Side-chain requirements of a minibinder for a PucR-family protein

A surface made largely of glycine, alanine and other nonpolar residues offers few charges to pair with, so a binder must find its specificity in shape and backbone hydrogen bonds. Such was the site on this target, a PucR C-terminal helix-turn-helix domain-containing protein from Lentzea, where two strands lay beside loops and a helix. None of the binders described was made or assayed, and all structures and outcomes were computed.

Target sequence: MGVVLAGHLAGFPDGVLAGVGTSPCPARAWTEARTALRFTTVRTPVISHDDLGALALLAHVPVEVLRANADVVALTALSEEDRDTLDAYCATGSLRRAADLLHLHHSSVSRRLDQIGRSVDVSDLARTKLALAALKLLD

Starting binder, 75 residues: MKKFKYNSEESKEKLIEELKKKKFTPDDPLIIARAEEKDLELIEEVAKDFDVKIIIFEEEKDIEKAEEIMEILSQ

Modelled complex:
């Protein structure tokens, strides 16, 4: 892994995934940064631990518990494209804004969400967002 | 004090000696390429007296990315 010690963060180059730890205790900041890195994606490549909020608590859940969760299992059955669509919808709460993020027409996103809805309850955004976050920790 | 390190097996004593001579500052980011958990003690020693953030990236091809990262952070 690469490690940066810096007083401020100006930005990162494209294609770099990074986690940021901000604790005044260096050992905690190291752990925070590694935890935040596990939640990064191409669309959210740099994550500060402070921005995770309660989602960071998932890092303390044993992997076998996360992997066995029925919501997580249902998400693993989806294609990568479908998970990406669902993630964009959960992040925005809006069909139109999800379509903008995905560079798709809103009717395409609506159709994908309808098909995803056969396997996953897409109307419960909080539950779905939590399960998507848990799945990121398994990758 | 912008030290670039490809392998954590390089001498930590040499790195510490150089940092003492040049006095690390939070405005000059320090990059440690190919860091491992065993390097945490060195990182703690460097970081304990300064208000710095710890940023971790998992770049398998660290050489090309680490130089670019250093340029961005030095602005």
């Amino acid at each position: 892994m690469g490690v940066v010690l810096a007083g401020h963060l100006a930005g990162f180059p494209d294609g770099v995934l990074a986690g940021v730890g901000t604790s005044p205790c260096p050992a905690r900041a190291w752990t925070e940064a590694r935890t935040a890195l596990r939640f990064t994606t191409v669309r959210t490549p740099v994550i500060s631990h402070d921005d995770l909020g309660a989602l960071a608590l998932l890092a303390h859940v044993p992997v076998e518990v996360l992997r066995a969760n029925a919501d997580v299992v249902a998400l693993t059955a989806l294609s990568e494209e479908d998970r990406d669509t669902l993630d964009a919808y959960c992040a925005t709460g809006s069909l139109r804004r999800a379509a903008d993020l995905l560079h798709l027409h809103h009717s395409s996103v609506s159709r994908r969400l309808d098909q995803i809805g056969r396997s996953v309850d897409v109307s419960d955004l909080a539950r779905t967002k939590l399960a998507l976050a848990a799945l990121k920790l398994l990758d | 004090m912008k030290k670039f390190k490809y392998n954590s097996e390089e001498s930590k004593e040499k790195l510490i000696e150089e940092l003492k001579k040049k006095k690390f500052t939070p405005d000059d980011p320090l990059i440690i390429a190919r860091a491992e958990e065993k390097d945490l003690e060195l990182i703690e020693e460097v970081a304990k007296d300064f208000d710095v953030k710890i940023i971790i990236f998992e770049e398998e091809k660290d050489i090309e990315k680490a130089e670019e990262i250093m340029e961005i952070l030095s602005q």

Each mutant was built on the running best, initially this starting binder. Changes always refer to the binder.

The first mutant combined L to Y at position 30 with F to V at position 57. Both were strand residues, L30 resting on target L5 and F57 covering target G2, V4, V16 and A18. The pair was predicted to be strongly unfavorable for binding. No reliable pose emerged, so the cause could not be traced, although valine would fill much less space than the ring.

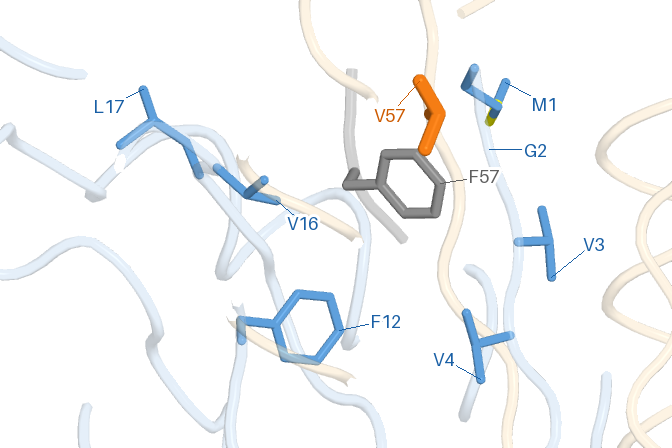
F to V at position 57, overlaid on the earlier pose near target G2, V4, F12 and V16, with the old side chain gray, the new orange and target residues blue. These views use one predicted model apiece and draw its polar contacts as dashes; the discussion ignores those that don't recur across predictions.

The next mutant introduced D to S at position 27, I to L at position 32 and L to E at position 40. D27 had grazed target H8, I32 had paired its backbone with target V3, and L40 had lain against target A27 and W30. The result was a decline in predicted binding. L32 added contact with target V3, while E40 hydrogen-bonded to target W30 but left A27. Placing a carboxylate on this nonpolar patch may have cost more than the bond returned.

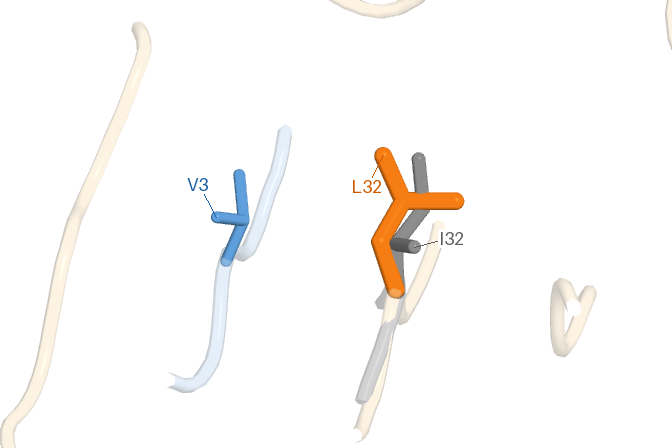
I to L at position 32, beside target V3.

D to T at position 27 was then paired with K to L at position 48. Of the old residues, only D27 had reached the target, lightly, at H8. Judged against the running best, the changes conferred no appreciable difference in predicted binding. T27 made no lasting contact and L48 merely brushed target P26, suggesting that both positions were peripheral.

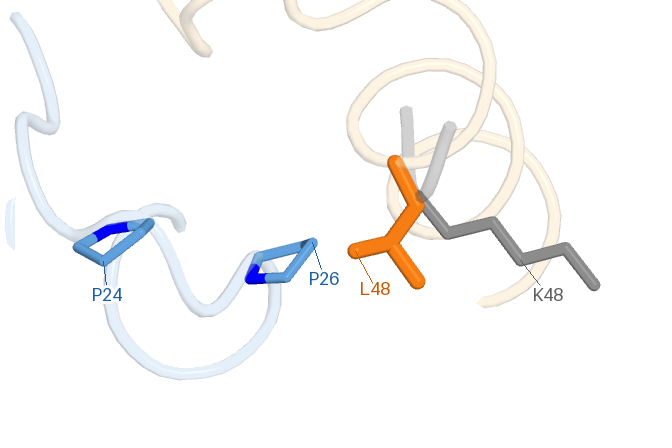
K to L at position 48, near target P24 and P26.

Another mutant carried L to F at position 30, A to G at position 35 and D to M at position 62. L30 had touched target L5, A35 had met target M1 and V3, and D62 had no regular partner. Modelled binding held steady. F30 preserved leucine's contacts, G35 kept its backbone bond to target M1 but lost V3, and M62 reached target G2. Small gains and losses may have cancelled.

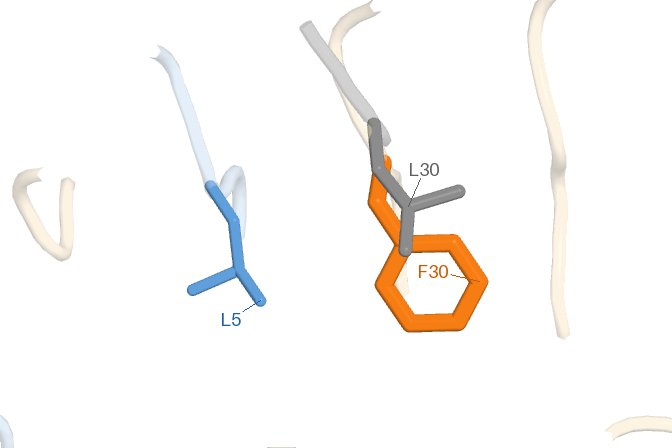
L to F at position 30, against target L5.

L to K at position 30 came with I to T at position 54 and L to Y at position 73. The old side chains had contacted target L5, the target's L5, P26, A29 and W30, and target F12, respectively. With these swapped in, the design was predicted to be a much weaker binder. The complex could not be modelled dependably, but all three changes put polar groups at nonpolar contacts, where shedding water is likely to be costly.

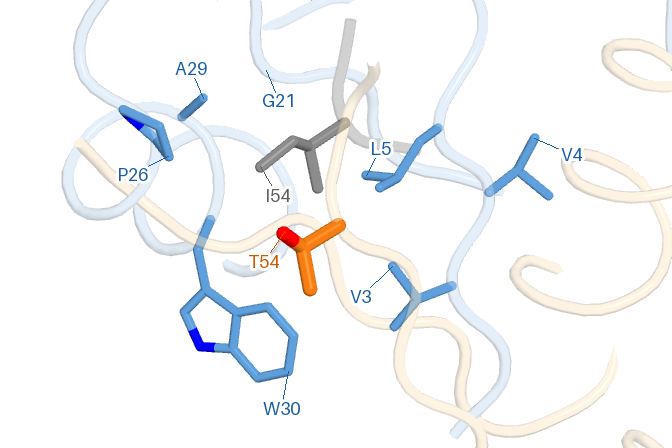
I to T at position 54, overlaid on the earlier pose among target L5, P26, A29 and W30.

The following mutant joined P to S at position 26 with E to D at position 37. P26 had made a backbone bond to target G7, and E37 had skimmed target W30 and R34. The combination was favorable for predicted binding and became the running best. S26 retained the backbone bond, and D37 formed a salt bridge with target R34. The shorter acid may have been better placed to meet the arginine, though its effect was not separated from the serine's.

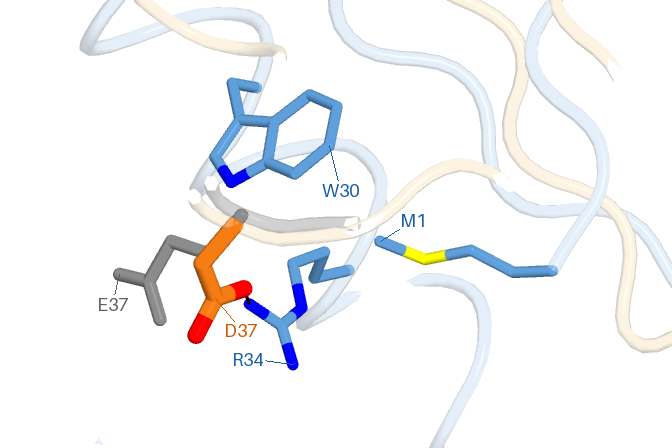
E to D at position 37, near target M1, W30 and R34.

Onto this design went A to M at position 35 and F to S at position 57. A35 had sat against target M1 and V3, and F57 against target G2, V4, F12, V16 and A18. What followed was a steep decline in computed binding. M35 no longer rested on target M1, and S57 hydrogen-bonded to the backbone of target L17 but gave up all the ring's packing. A polar bond was probably poor compensation for a vacated hydrophobic pocket.

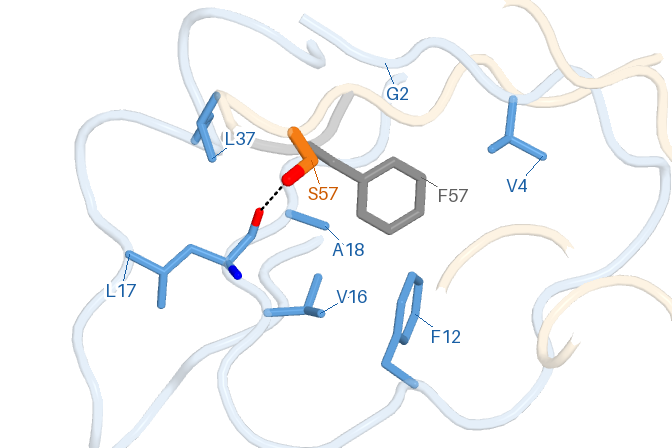
F to S at position 57, among target V4, F12, V16, L17 and A18.

In the binder's last helix, I to W at position 72 accompanied L to R at position 73. I72 had covered target G11, F12 and P13, and L73 had reached target V4. Compared with the running best, they conferred diminished binding in the prediction. W72 found no stable partner, and R73 lay against target A10 instead. The larger residues apparently could not seat the helix on the target loop in the same way.

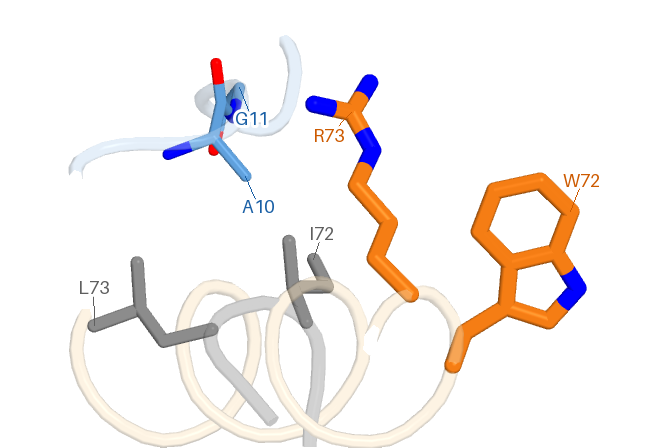
I to W at position 72 and L to R at position 73, near target A10 and G11, with the old binder overlaid on the new pose.

L to I at position 30 was tried with K to L at position 65, where the old residues had touched target L5 and V16, respectively. Predicted binding deteriorated sharply. L65 still met target V16, whereas I30 kept its backbone bond but lost side-chain contact with target L5, as did binder I43. Branching close to the backbone may have suited this spot less well than the longer reach of leucine or phenylalanine.

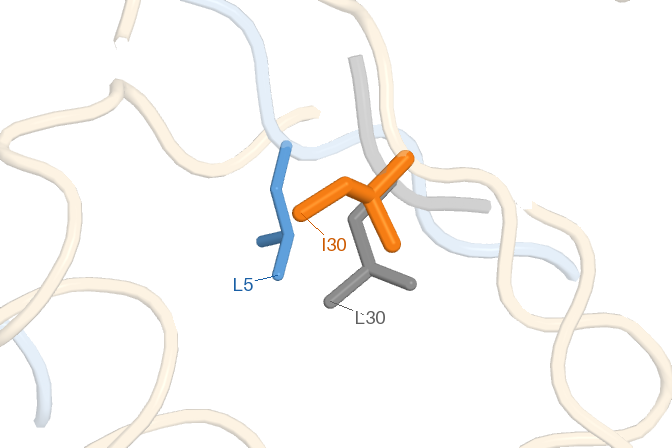
L to I at position 30, beside target L5.

Next came D to Y at position 37 and E to S at position 59. D37 had held the salt bridge to target R34, and E59 had brushed target M1 and G2. The mutant was expected to bind much like the running best. Y37 made no consistent contact, while S59 met target V16. The salt bridge thus seemed dispensable, or was offset by new contacts, including those of binder E44 with target P26 and A27.

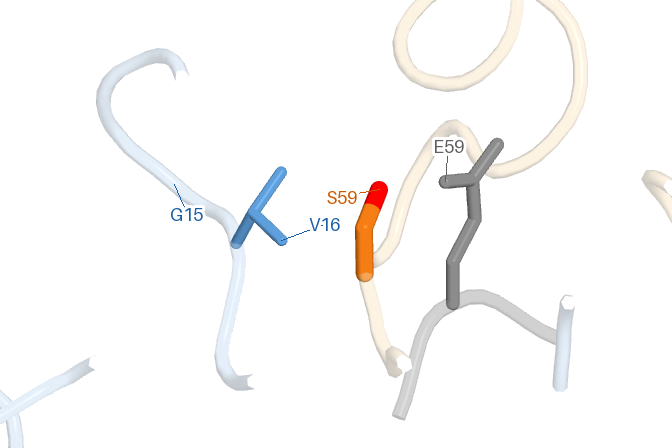
E to S at position 59, near target G15 and V16.

A further mutant combined I to V at position 43, K to I at position 53 and I to V at position 72. I43 had touched target L5 and W30, K53 target V20 and T22, and I72 target G11, F12 and P13. The set was predicted to favor binding and was carried forward. Both valines kept their predecessors' partners, and I53 gained target H8 and L9. A nonpolar, strand-favoring residue plausibly suited position 53 better than lysine, although no mutant isolated it.

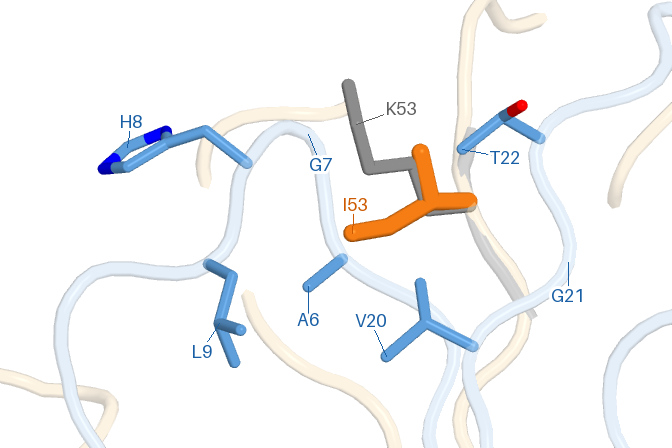
K to I at position 53, among target H8, L9, V20 and T22.

S to D at position 26 was then introduced with F to L at position 57. S26 had bonded to the backbone of target G7, and F57 had filled the pocket around target V4 and A18. They produced a large drop in modelled binding. D26 kept its bond, but L57 fell short of target F12 and V16. Hydrophobicity alone appeared insufficient here without the span of the ring.

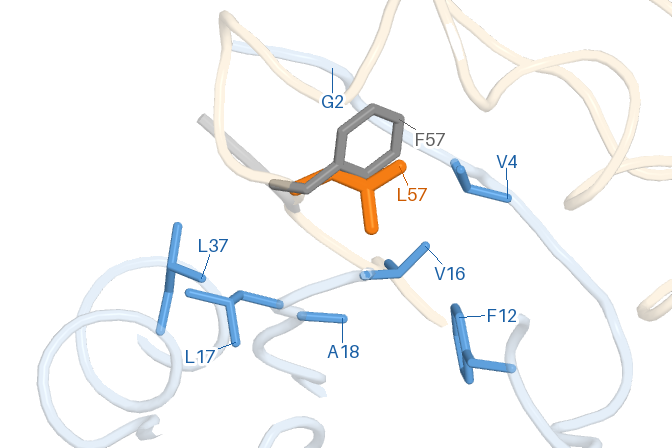
F to L at position 57, among target G2, V4, F12, V16 and A18.

F to W at position 24 was paired with I to L at position 54. F24 had stayed clear of the target, while I54 had met target L5, P26, A29 and W30. Judged against the running best, the pair conferred improved predicted binding, and both were retained. W24 only grazed target L5, and L54 kept its partners except target P26. These contacts did not explain the gain.

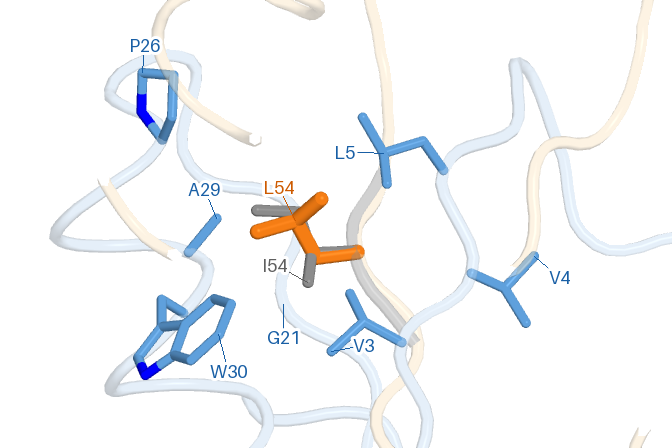
I to L at position 54, among target L5, P26, A29 and W30.

The succeeding mutant held P to F at position 29, L to I at position 54 and I to L at position 69. P29 had skimmed target L5, L54 had touched target L5, A29 and W30, and I69 had lain on target F12 and P13. Computed binding deteriorated. F29 reached target A6 and L69 added target G11, while the restored I54 traded target L5 for P26. This was consistent with a preference for leucine at position 54, without establishing it.

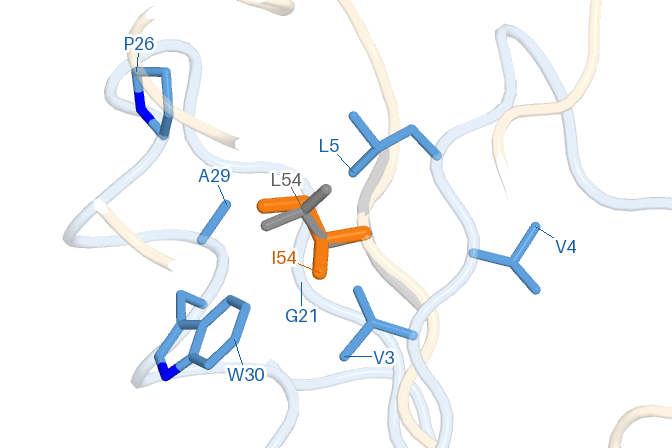
L to I at position 54, near target L5, P26, A29 and W30.

A to V at position 35, F to H at position 57 and V to L at position 72 followed. A35 had contacted target M1 and V3, F57 its pocket, and V72 the target loop from G11 to P13. The design emerged as a far weaker binder in the prediction. V35 shifted to target V16, H57 only brushed target M1, G2 and V3, and L72 disengaged. The pose had apparently slipped, perhaps because the smaller, polar ring could not anchor it.

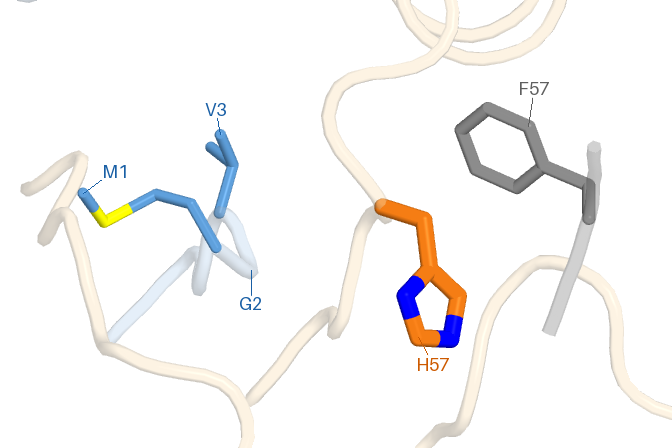
F to H at position 57, near target M1, G2 and V3, with the old binder overlaid on the new pose.

Another combination comprised I to L at position 32, I to F at position 53 and I to L at position 69. I32 had paired with target V3, I53 had touched target H8, L9, V20 and T22, and I69 target F12 and P13. It was unfavorable for predicted binding. F53 added target G7 and L69 added target V4, but binder F57 lost target F12 and V16. The new contacts may have come at the expense of that pocket.

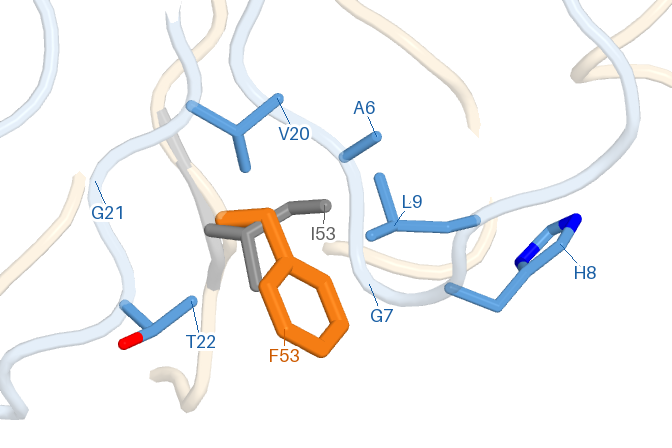
I to F at position 53, among target G7, H8, L9, V20 and T22.

D to R at position 28 came with E to N at position 58. D28 had grazed target L5, whereas E58 had bonded to the backbone of target L17 and leaned on target L17 and L37. The outcome was a marked decline in predicted binding. R28 remained marginal, and N58 lost the backbone bond and most of the packing. Asparagine was possibly too short to secure the end of the strand, though the charge reversal at position 28 could also have contributed.

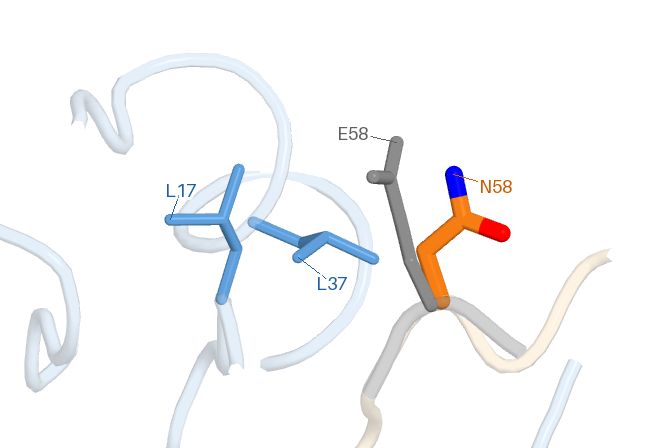
E to N at position 58, beside target L17 and L37.

In the loop after the binder's second strand, A to L at position 35 was combined with E to Q at position 36. A35 had rested on target M1 and V3, and E36 had skimmed target M1 and W30. Relative to the running best, they conferred diminished binding in the model. Q36 behaved like the glutamate, and L35 gained target W30, but binder V43 lost target L5. The added bulk may have nudged the neighboring helix away.

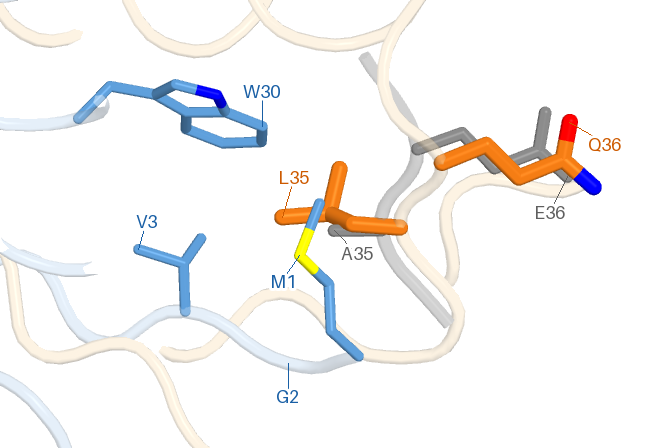
A to L at position 35 and E to Q at position 36, near target M1, V3 and W30.

The best design overall was therefore the one that introduced W24 and L54, having inherited S26, D37, V43, I53 and V72. Its interface was modelled with confidence, and it was predicted to bind far better than the starting binder.

Final binder: MKKFKYNSEESKEKLIEELKKKKWTSDDPLIIARAEDKDLELVEEVAKDFDVILIIFEEEKDIEKAEEIMEVLSQ

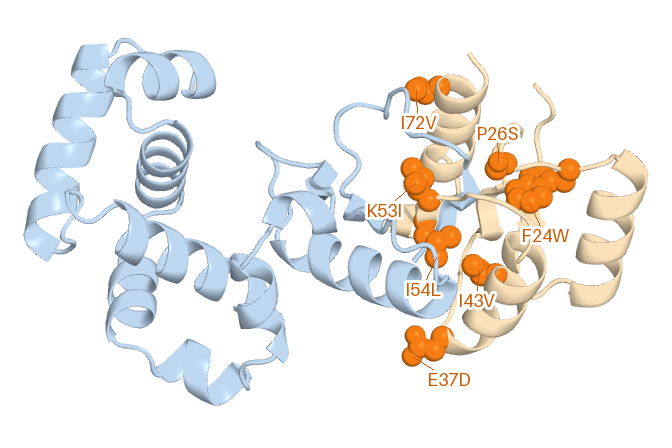
The final complex, with the target pale blue, the binder pale orange and side chains that differ from the start as orange spheres.

Taken together, the predictions favored a binder that paired its backbone with the target's M1 to G7 and L17 to G21 segments and surrounded that pairing with closely fitted nonpolar side chains. The central strand, binder positions 53 to 57, carried much of the interface, with isoleucine at 53, leucine at 54, the untested isoleucines at 55 and 56, and phenylalanine at 57. Every mutant lacking that phenylalanine fared far worse, although each carried other changes too.

Around this core, the predictions favored leucine or phenylalanine at binder position 30 against target L5, a small residue at 35, leucine at 40 and valine at 43 against target W30, and glutamate at 58. Compact aliphatic residues at 69, 72 and 73 suited the target's G11 to P13 loop and V4, while the salt bridge from position 37 appeared optional. The changes to avoid were polar groups at nonpolar contacts, extra bulk at 35 or 72, and any new contact won by disturbing the packing around target L5 or the pocket of binder F57.